# Side-chain swaps in a nanobody against a stress-response A/B barrel protein

The starting design is a 119-residue nanobody modelled against a stress-response A/B barrel domain-containing protein from Asteroideae.

Target: MGEVKHILVAKFKDGTSQQQIDDLIKGYANLVNQIEPMKSFQWGKDVSIENMHQGFTHVFESTFETIEGIATYVSHPVHVEFATLFLGHLDKVLIVDYKPTSVDP

Starting nanobody: QVQLVESGGGLVQAGGSLRLSCAASGIIDNIYNIGWYRQAPGKERELVAGILIGLDKPYYADSVKGRFTISRDNAKNTVYLQMNSLKPEDTAVYYCAAIRLAGTVLLYWGQGTQVTVSS

Modelled complex:
Amino acid sequence: MGEVKHILVAKFKDGTSQQQIDDLIKGYANLVNQIEPMKSFQWGKDVSIENMHQGFTHVFESTFETIEGIATYVSHPVHVEFATLFLGHLDKVLIVDYKPTSVDP
Amino acid sequence: QVQLVESGGGLVQAGGSLRLSCAASGIIDNIYNIGWYRQAPGKERELVAGILIGLDKPYYADSVKGRFTISRDNAKNTVYLQMNSLKPEDTAVYYCAAIRLAGTVLLYWGQGTQVTVSS
């Protein structure tokens, strides 16, 4: 019934190796197994052609059922430990949480 | 810039207590968290405990839960780590760290304070 998307858009610091990025992504994905309110995880690299990405390179999407689930996730010790590590490798980050809304054409 | 200054380390017998302080100064708006980390010789730095500033919510690593307590004095911009029931395994240099989100991600570390727990 309810769905909330947690969107994290990022640029990694210069000098972060591809192996470090791969390990961070695996750790991020594994939060699904450790934090009950986090229901799914997907990610991708920017493929835009309009050059409007503003330097961001990676997008991470997580799904929750409720805003309360996000609150539990944000303060969960496993998340805090991972987020501190993950954010430390980022040059910049943008986070948006939204409830998908359908509009009939 | 953010400046972080730790104090309160020292030598204590197993079972004893210490209280660490992390005083923050400078440009302290948009702080995501203030946290404590520790590093024993030959080991990687690990999370101990901290507080999410926006939510005013403490968090703890499993290894210290129930023994360590985080508190704040907002008037002094200081975060405290009360360490009770100390074990020799808690011996490490303890570092305070903060993440500031001000258009970019900025990570700040204190100098560290030594905690030594003798058996």
């Amino acid at each position: 019934m309810g769905e909330v998307k947690h969107i994290l858009v990022a640029k990694f610091k210069d000098g972060t190796s591809q192996q470090q990025i791969d390990d961070l992504i695996k750790g991020y994905a594994n939060l699904v197994n450790q934090i009950e309110p986090m229901k799914s995880f997907q990610w991708g690299k920017d493929v835009s052609i309009e050059n409007m990405h503003q330097g961001f390179t990676h997008v991470f999407e997580s799904t929750f059922e409720t805003i309360e689930g996000i609150a539990t996730y944000v303060s969960h010790p496993v998340h805090v430990e991972f987020a501190t590590l993950f954010l430390g490798h980022l040059d910049k980050v943008l986070i948006v949480d939204y409830k998908p809304t359908s509009v009939d054409p | 810039q953010v400046q972080l200054v730790e104090s309160g380390g020292g030598l204590v017998q197993a079972g004893g207590s210490l209280r660490l302080s992390c005083a923050a100064s400078g440009i302290i708006d948009n702080i995501y968290n203030i946290g404590w980390y520790r590093q024993a010789p030959g080991k990687e730095r690990e999370l101990v405990a901290g507080i999410l500033i926006g939510l005013d919510k403490p968090y703890y690593a499993d290894s210290v839960k129930g023994r360590f307590t985080i508190s704040r004095d907002n008037a002094k911009n200081t975060v405290y780590l009360q360490m009770n029931s100390l074990k020799p395994e808690d011996t490490a240099v303890y570092y305070c760290a903060a993440i500031r989100l001000a258009g970019t991600v900025l990570l700040y570390w204190g100098q560290g304070t030594q905690v030594t727990v003798s058996s």

The nanobody's CDR2 lies against helical target residues V74, S75 and V80, while CDR1 and CDR3 meet at target L87. CDR3 also forms a backbone hydrogen bond with a target strand at D91.

All structures and outcomes here come from computation rather than experiment. Numbering is sequential along each chain, not by an antibody scheme, and residues belong to the nanobody unless marked as the target's. Each variant is compared with the reference, the best design so far.

## 1. L101N and V105W

L101 grazes target V93, while V105 sits against target L87, L90 and K92. The predicted binding call is a loss. No reliable pose emerges; tryptophan may be too bulky for the valine's site.

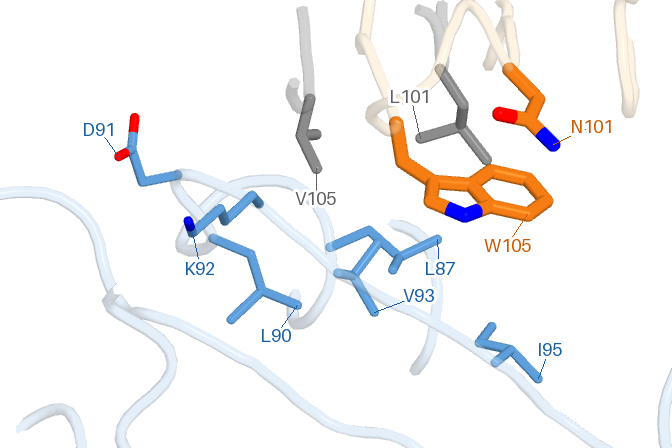
V105W and L101N near target L87 and L90–V93, with old side chains gray, new ones orange and target residues blue. In every panel, a dashed line is a polar contact in that particular model; the text goes by what most predictions agree on, which may be fewer bonds.

## 2. Y32Q and L101R

Y32 rests on target L87, and L101 brushes target V93. The variant shows greatly reduced predicted binding. Its placement is uncertain, but polar replacements plausibly suit these hydrophobic partners poorly.

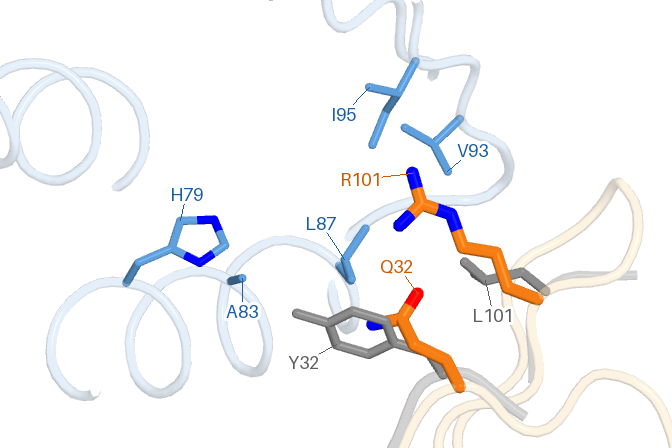
Y32Q and L101R, overlaid on the earlier pose, near target L87 and V93.

## 3. L52Q and V105M

L52 meets target V74 and S75; V105 lies along the target strand. This binder is expected to engage far less tightly than the reference. Without a dependable pose, contacts cannot explain the drop.

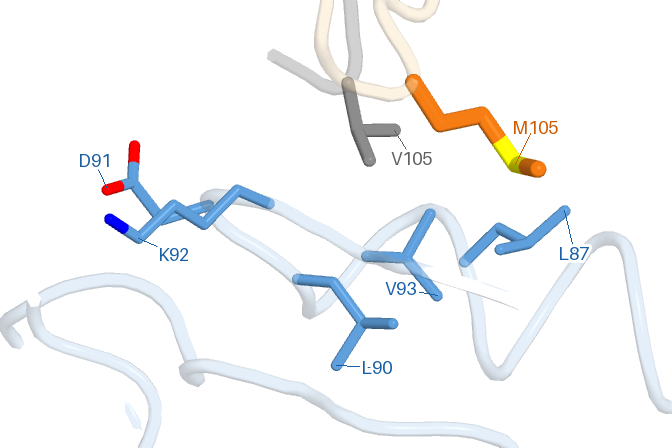
V105M, overlaid on the earlier pose, near target L87 and L90–V93.

## 4. L101I and T104V

In CDR3, L101 and T104 only skim target V93 and D91, respectively. Predicted binding surpasses that of the reference, and both swaps carry forward. I101 packs against target L87 and V93, whereas V104 stays peripheral. Isoleucine's branching probably fits this hydrophobic patch better, though its effect is not isolated.

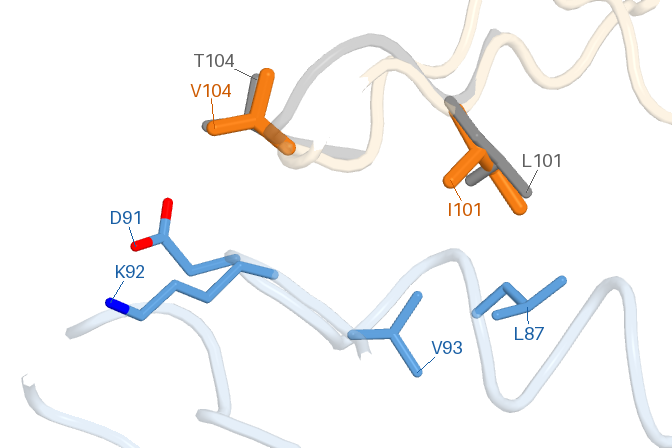
L101I and T104V beside target L87 and D91–V93.

## 5. Y32R and L55G

Y32 leans on target L87, and L55 in CDR2 grazes target V74 and S75. The computed binding call is a large loss. No pose is trustworthy; removing an aromatic ring and loosening CDR2 could both contribute.

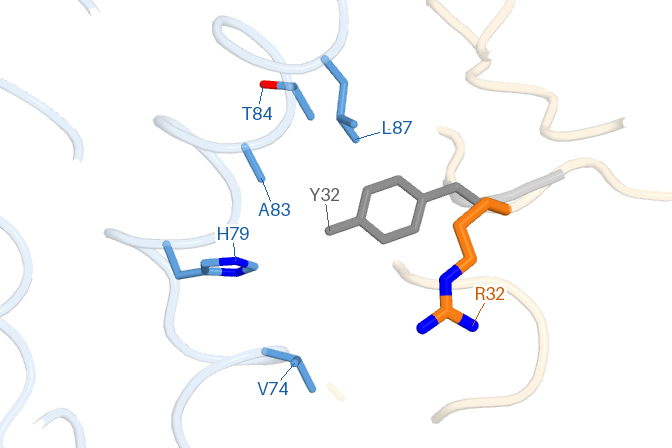
Y32R, overlaid on the earlier pose, near target A83, T84 and L87.

## 6. N33F and L107D

N33 in CDR1 scarcely reaches target T84, and L107 in CDR3 skims target G88. The variant shows greatly improved predicted binding and becomes the reference.

F33 covers target V80 and T84, while D107 forms a salt bridge with target loop residue K13. Packing also appears between L55 and target V74, and between Y59 and target P77. Added burial and charge pairing apparently outweigh the loss of hydrogen bonds to target S75 and T84 and of I99's packing against target L87.

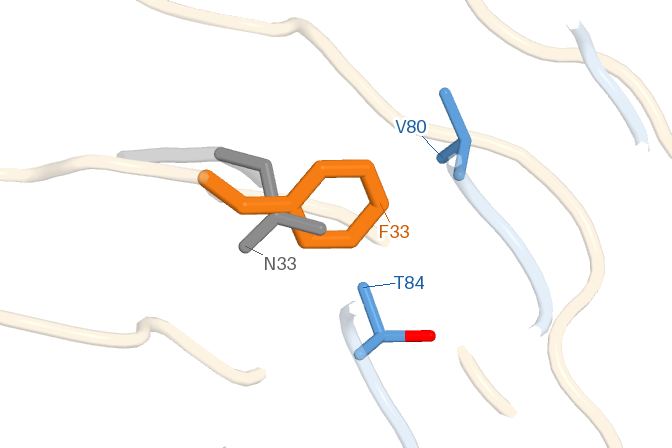
N33F beside target V80 and T84.

## 7. Y32E and L55F

Y32 contacts target L87, and L55 now rests on target V74. This binder is predicted to engage far less tightly than the reference. Its pose is unresolved, though a carboxylate seems a poor partner for leucine.

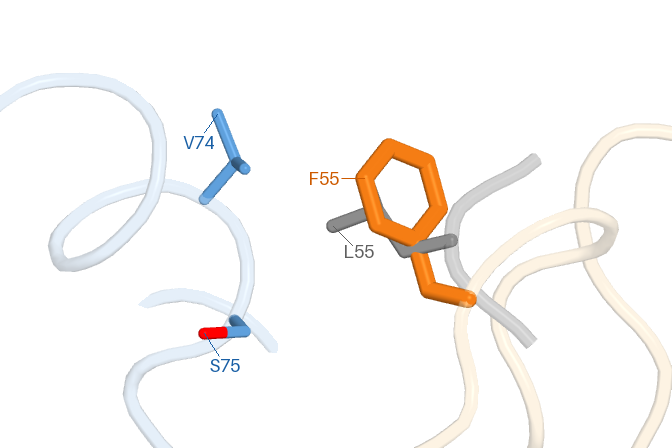
L55F, overlaid on the earlier pose, near target V74 and S75.

## 8. F33H and I99Q

F33 and CDR3's I99 share target T84, with F33 also covering target V80. Modelled binding trails the reference by far. H33 loses target V80, and I101 loses target V93. Q99 hydrogen-bonds to the backbone of target T84, which apparently cannot repay the lost hydrophobic packing.

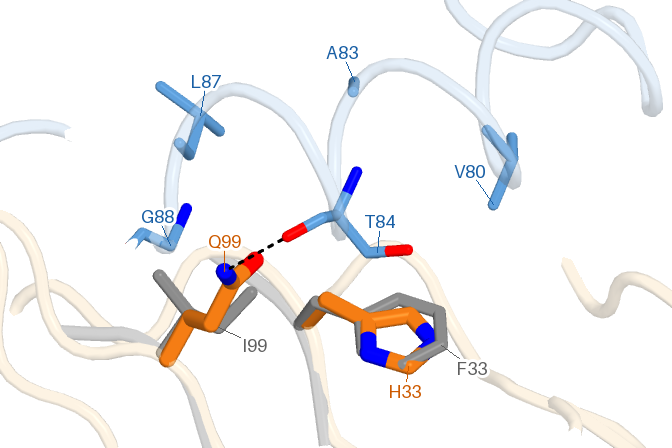
I99Q and F33H near target V80, T84 and L87.

## 9. L55G and D107N

L55 touches target V74, and D107 pairs with target K13. The predicted binding call is a loss. Both replacements make only glancing contact, and F33 slips off target V80. New CDR2 hydrogen bonds to target S75 and E81 seem insufficient to replace the salt bridge and packing.

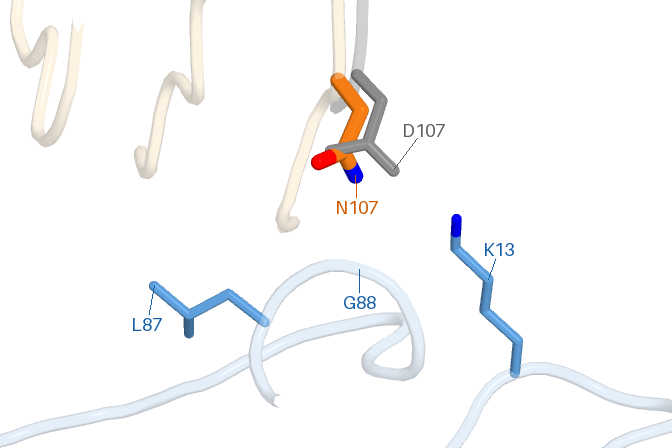
D107N near target K13, L87 and G88.

## 10. L52W and G103L

L52 lies against target S75 and V80; G103 shares a backbone hydrogen bond with target V93. The variant shows sharply reduced predicted binding. No convincing pose forms, perhaps because the larger side chains crowd closely fitted sites.

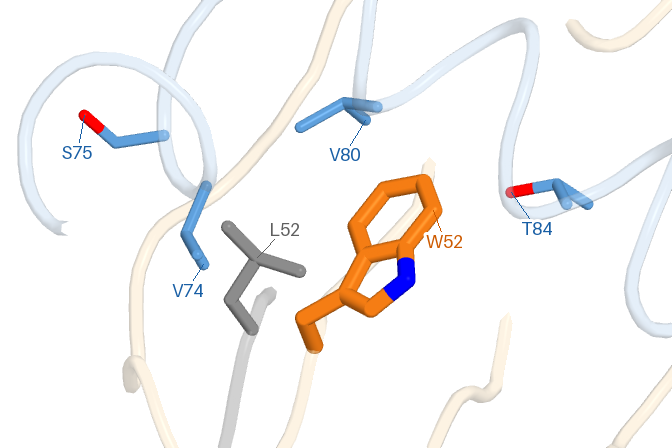
L52W near target V74, S75, V80 and T84.

## 11. L52I and D107L

L52 contacts target S75 and V80, while D107 bridges to target K13. This binder is expected to engage much less tightly than the reference. Leucine cannot keep the salt bridge, I52 loses target S75, and F33 loses target V80, so both sites probably contribute.

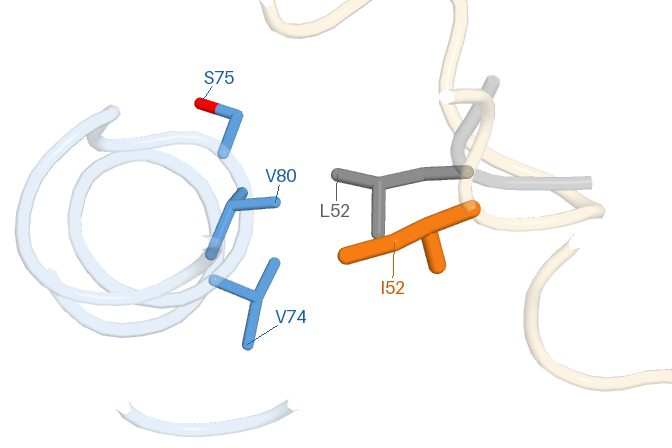
L52I beside target V74, S75 and V80.

## 12. L52I and K57R

L52 packs against target S75 and V80, whereas K57 merely brushes the former. Computed binding falls far behind the reference. R57 finds no lasting partner, and again I52 loses target S75 and F33 loses target V80. With D107 retained, this repetition suggests that branching nearer the backbone at 52 disturbs the shared packing.

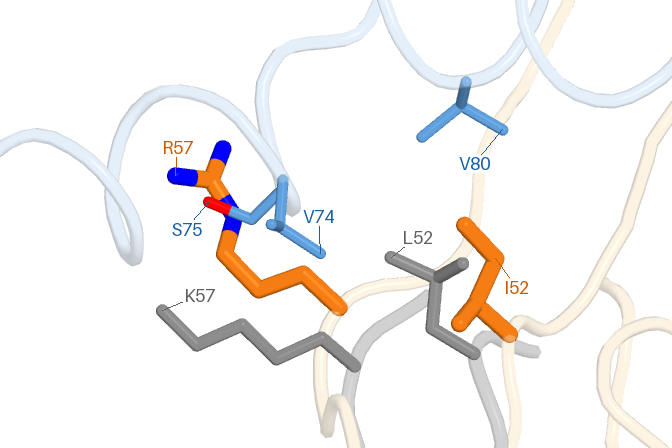
L52I and K57R near target V74, S75 and V80.

## 13. V104T and L106D

V104 grazes target D91 and K92, and L106 has no steady partner. The predicted binding call is a gain, and both swaps are kept. The restored T104 remains peripheral, D106 makes no lasting contact, and L55 stops packing against target V74. These contacts do not explain the improvement.

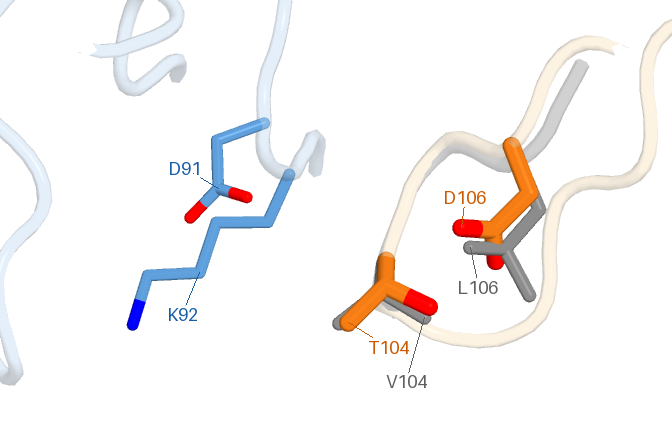
V104T and L106D with target D91 and K92.

## 14. L52I and Y59K

L52 and Y59 share target V80 and reach target S75 and P77, respectively. The variant shows greatly reduced modelled binding. No firm pose results. Lysine may poorly replace the ring's flat surface, but L52I also accompanies earlier losses.

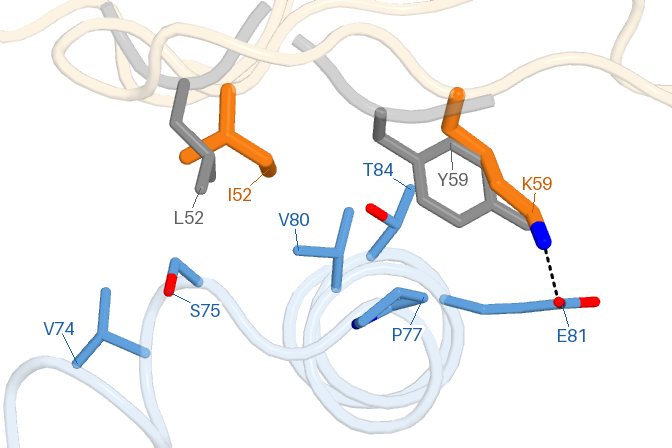
Y59K and L52I near target S75, P77 and V80.

## 15. Y32R and F33I

Y32 covers target L87, and F33 covers target V80 and T84. This binder is predicted to engage far less tightly than the reference. R32 lies along the helix and hydrogen-bonds to target T84, but I33 hardly reaches its partners. The pose shifts, breaking G103's backbone bond and bringing R100 near the like-charged target K13. These costs likely outweigh arginine's new contacts.

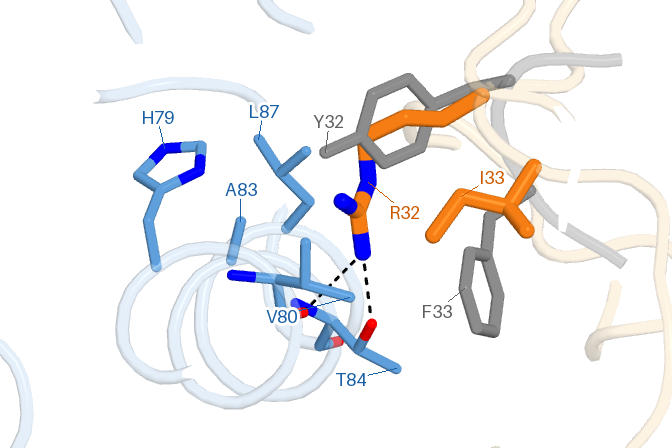
Y32R and F33I near target V80, A83, T84 and L87.

## 16. Y32L and L52V

Y32 meets target L87, while L52 spans target S75 and V80. Predicted binding trails the reference by a wide margin. The pose is uncertain, but both replacements are nonpolar, suggesting that size and shape matter at one or both sites.

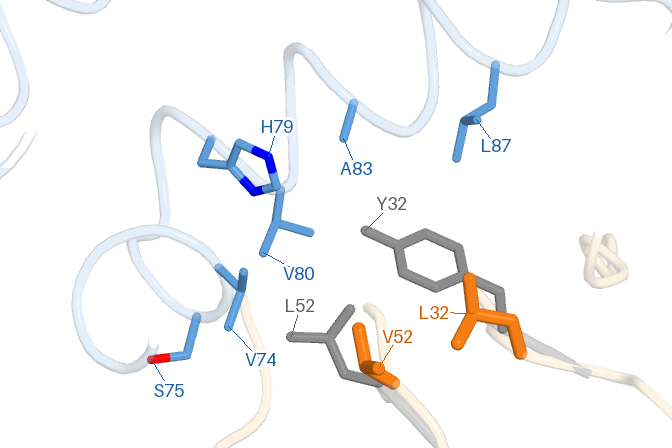
L52V and Y32L, overlaid on the earlier pose, near target S75, V80 and L87.

## 17. T104Y and V105F

T104 skims the target strand, while V105 nestles among target L87 and L90–V93. The computed binding call is a large loss. F105 leaves that site and only brushes target K13, and Y104 stays marginal. The backbone bonds to the strand and D107's salt bridge disappear, suggesting that added bulk displaces CDR3.

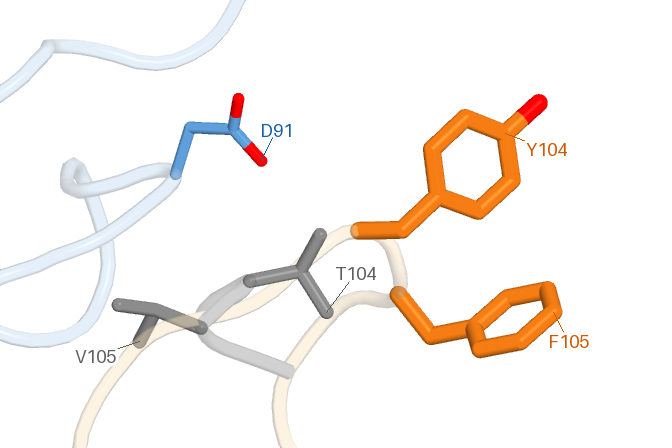
V105F and T104Y near target D91, with the old binder overlaid on the new pose.

## 18. Y32D and Y59T

Y32 rests against target L87, and Y59 against target P77 and V80. The variant shows much reduced predicted binding. It has no reliable pose; short polar side chains probably cannot cover these nonpolar surfaces.

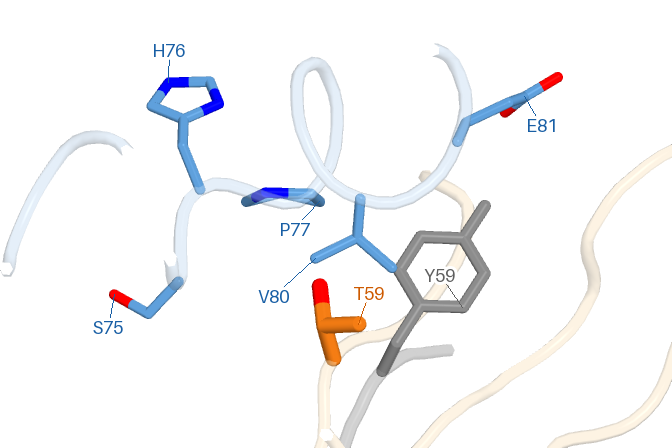
Y59T near target P77, V80 and E81.

## What this target wants from a binder

The best design is variant 13, carrying N33F, L101I, L106D and L107D, and it is predicted to bind far better than the start.

Final nanobody: QVQLVESGGGLVQAGGSLRLSCAASGIIDNIYFIGWYRQAPGKERELVAGILIGLDKPYYADSVKGRFTISRDNAKNTVYLQMNSLKPEDTAVYYCAAIRIAGTVDDYWGQGTQVTVSS

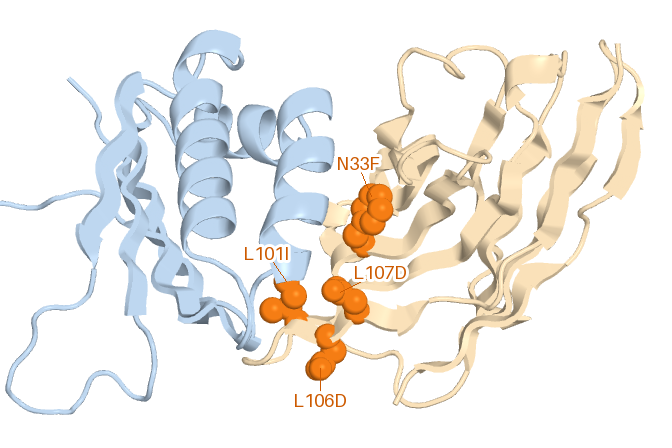
The final complex, with the target pale blue, the nanobody pale orange and side chains that differ from the start as orange spheres.

Along the target's helical surface, the predictions favor aromatic rings at 32, 33 and 59, leucine at 52, and isoleucine at 99 and 101. At the target strand they favor compact G103 and V105, whose backbones bond to target V93 and D91. They also favor aspartate at 107, opposite target K13, and the polar pair T104 and D106 at the margin.

Because every swap has a companion, individual preferences remain inferences. The predictions argue against bulk at 52, 103 and 105, against isoleucine or valine at 52, and against giving up the aromatic rings or the salt bridge, even where new hydrogen bonds appear in return.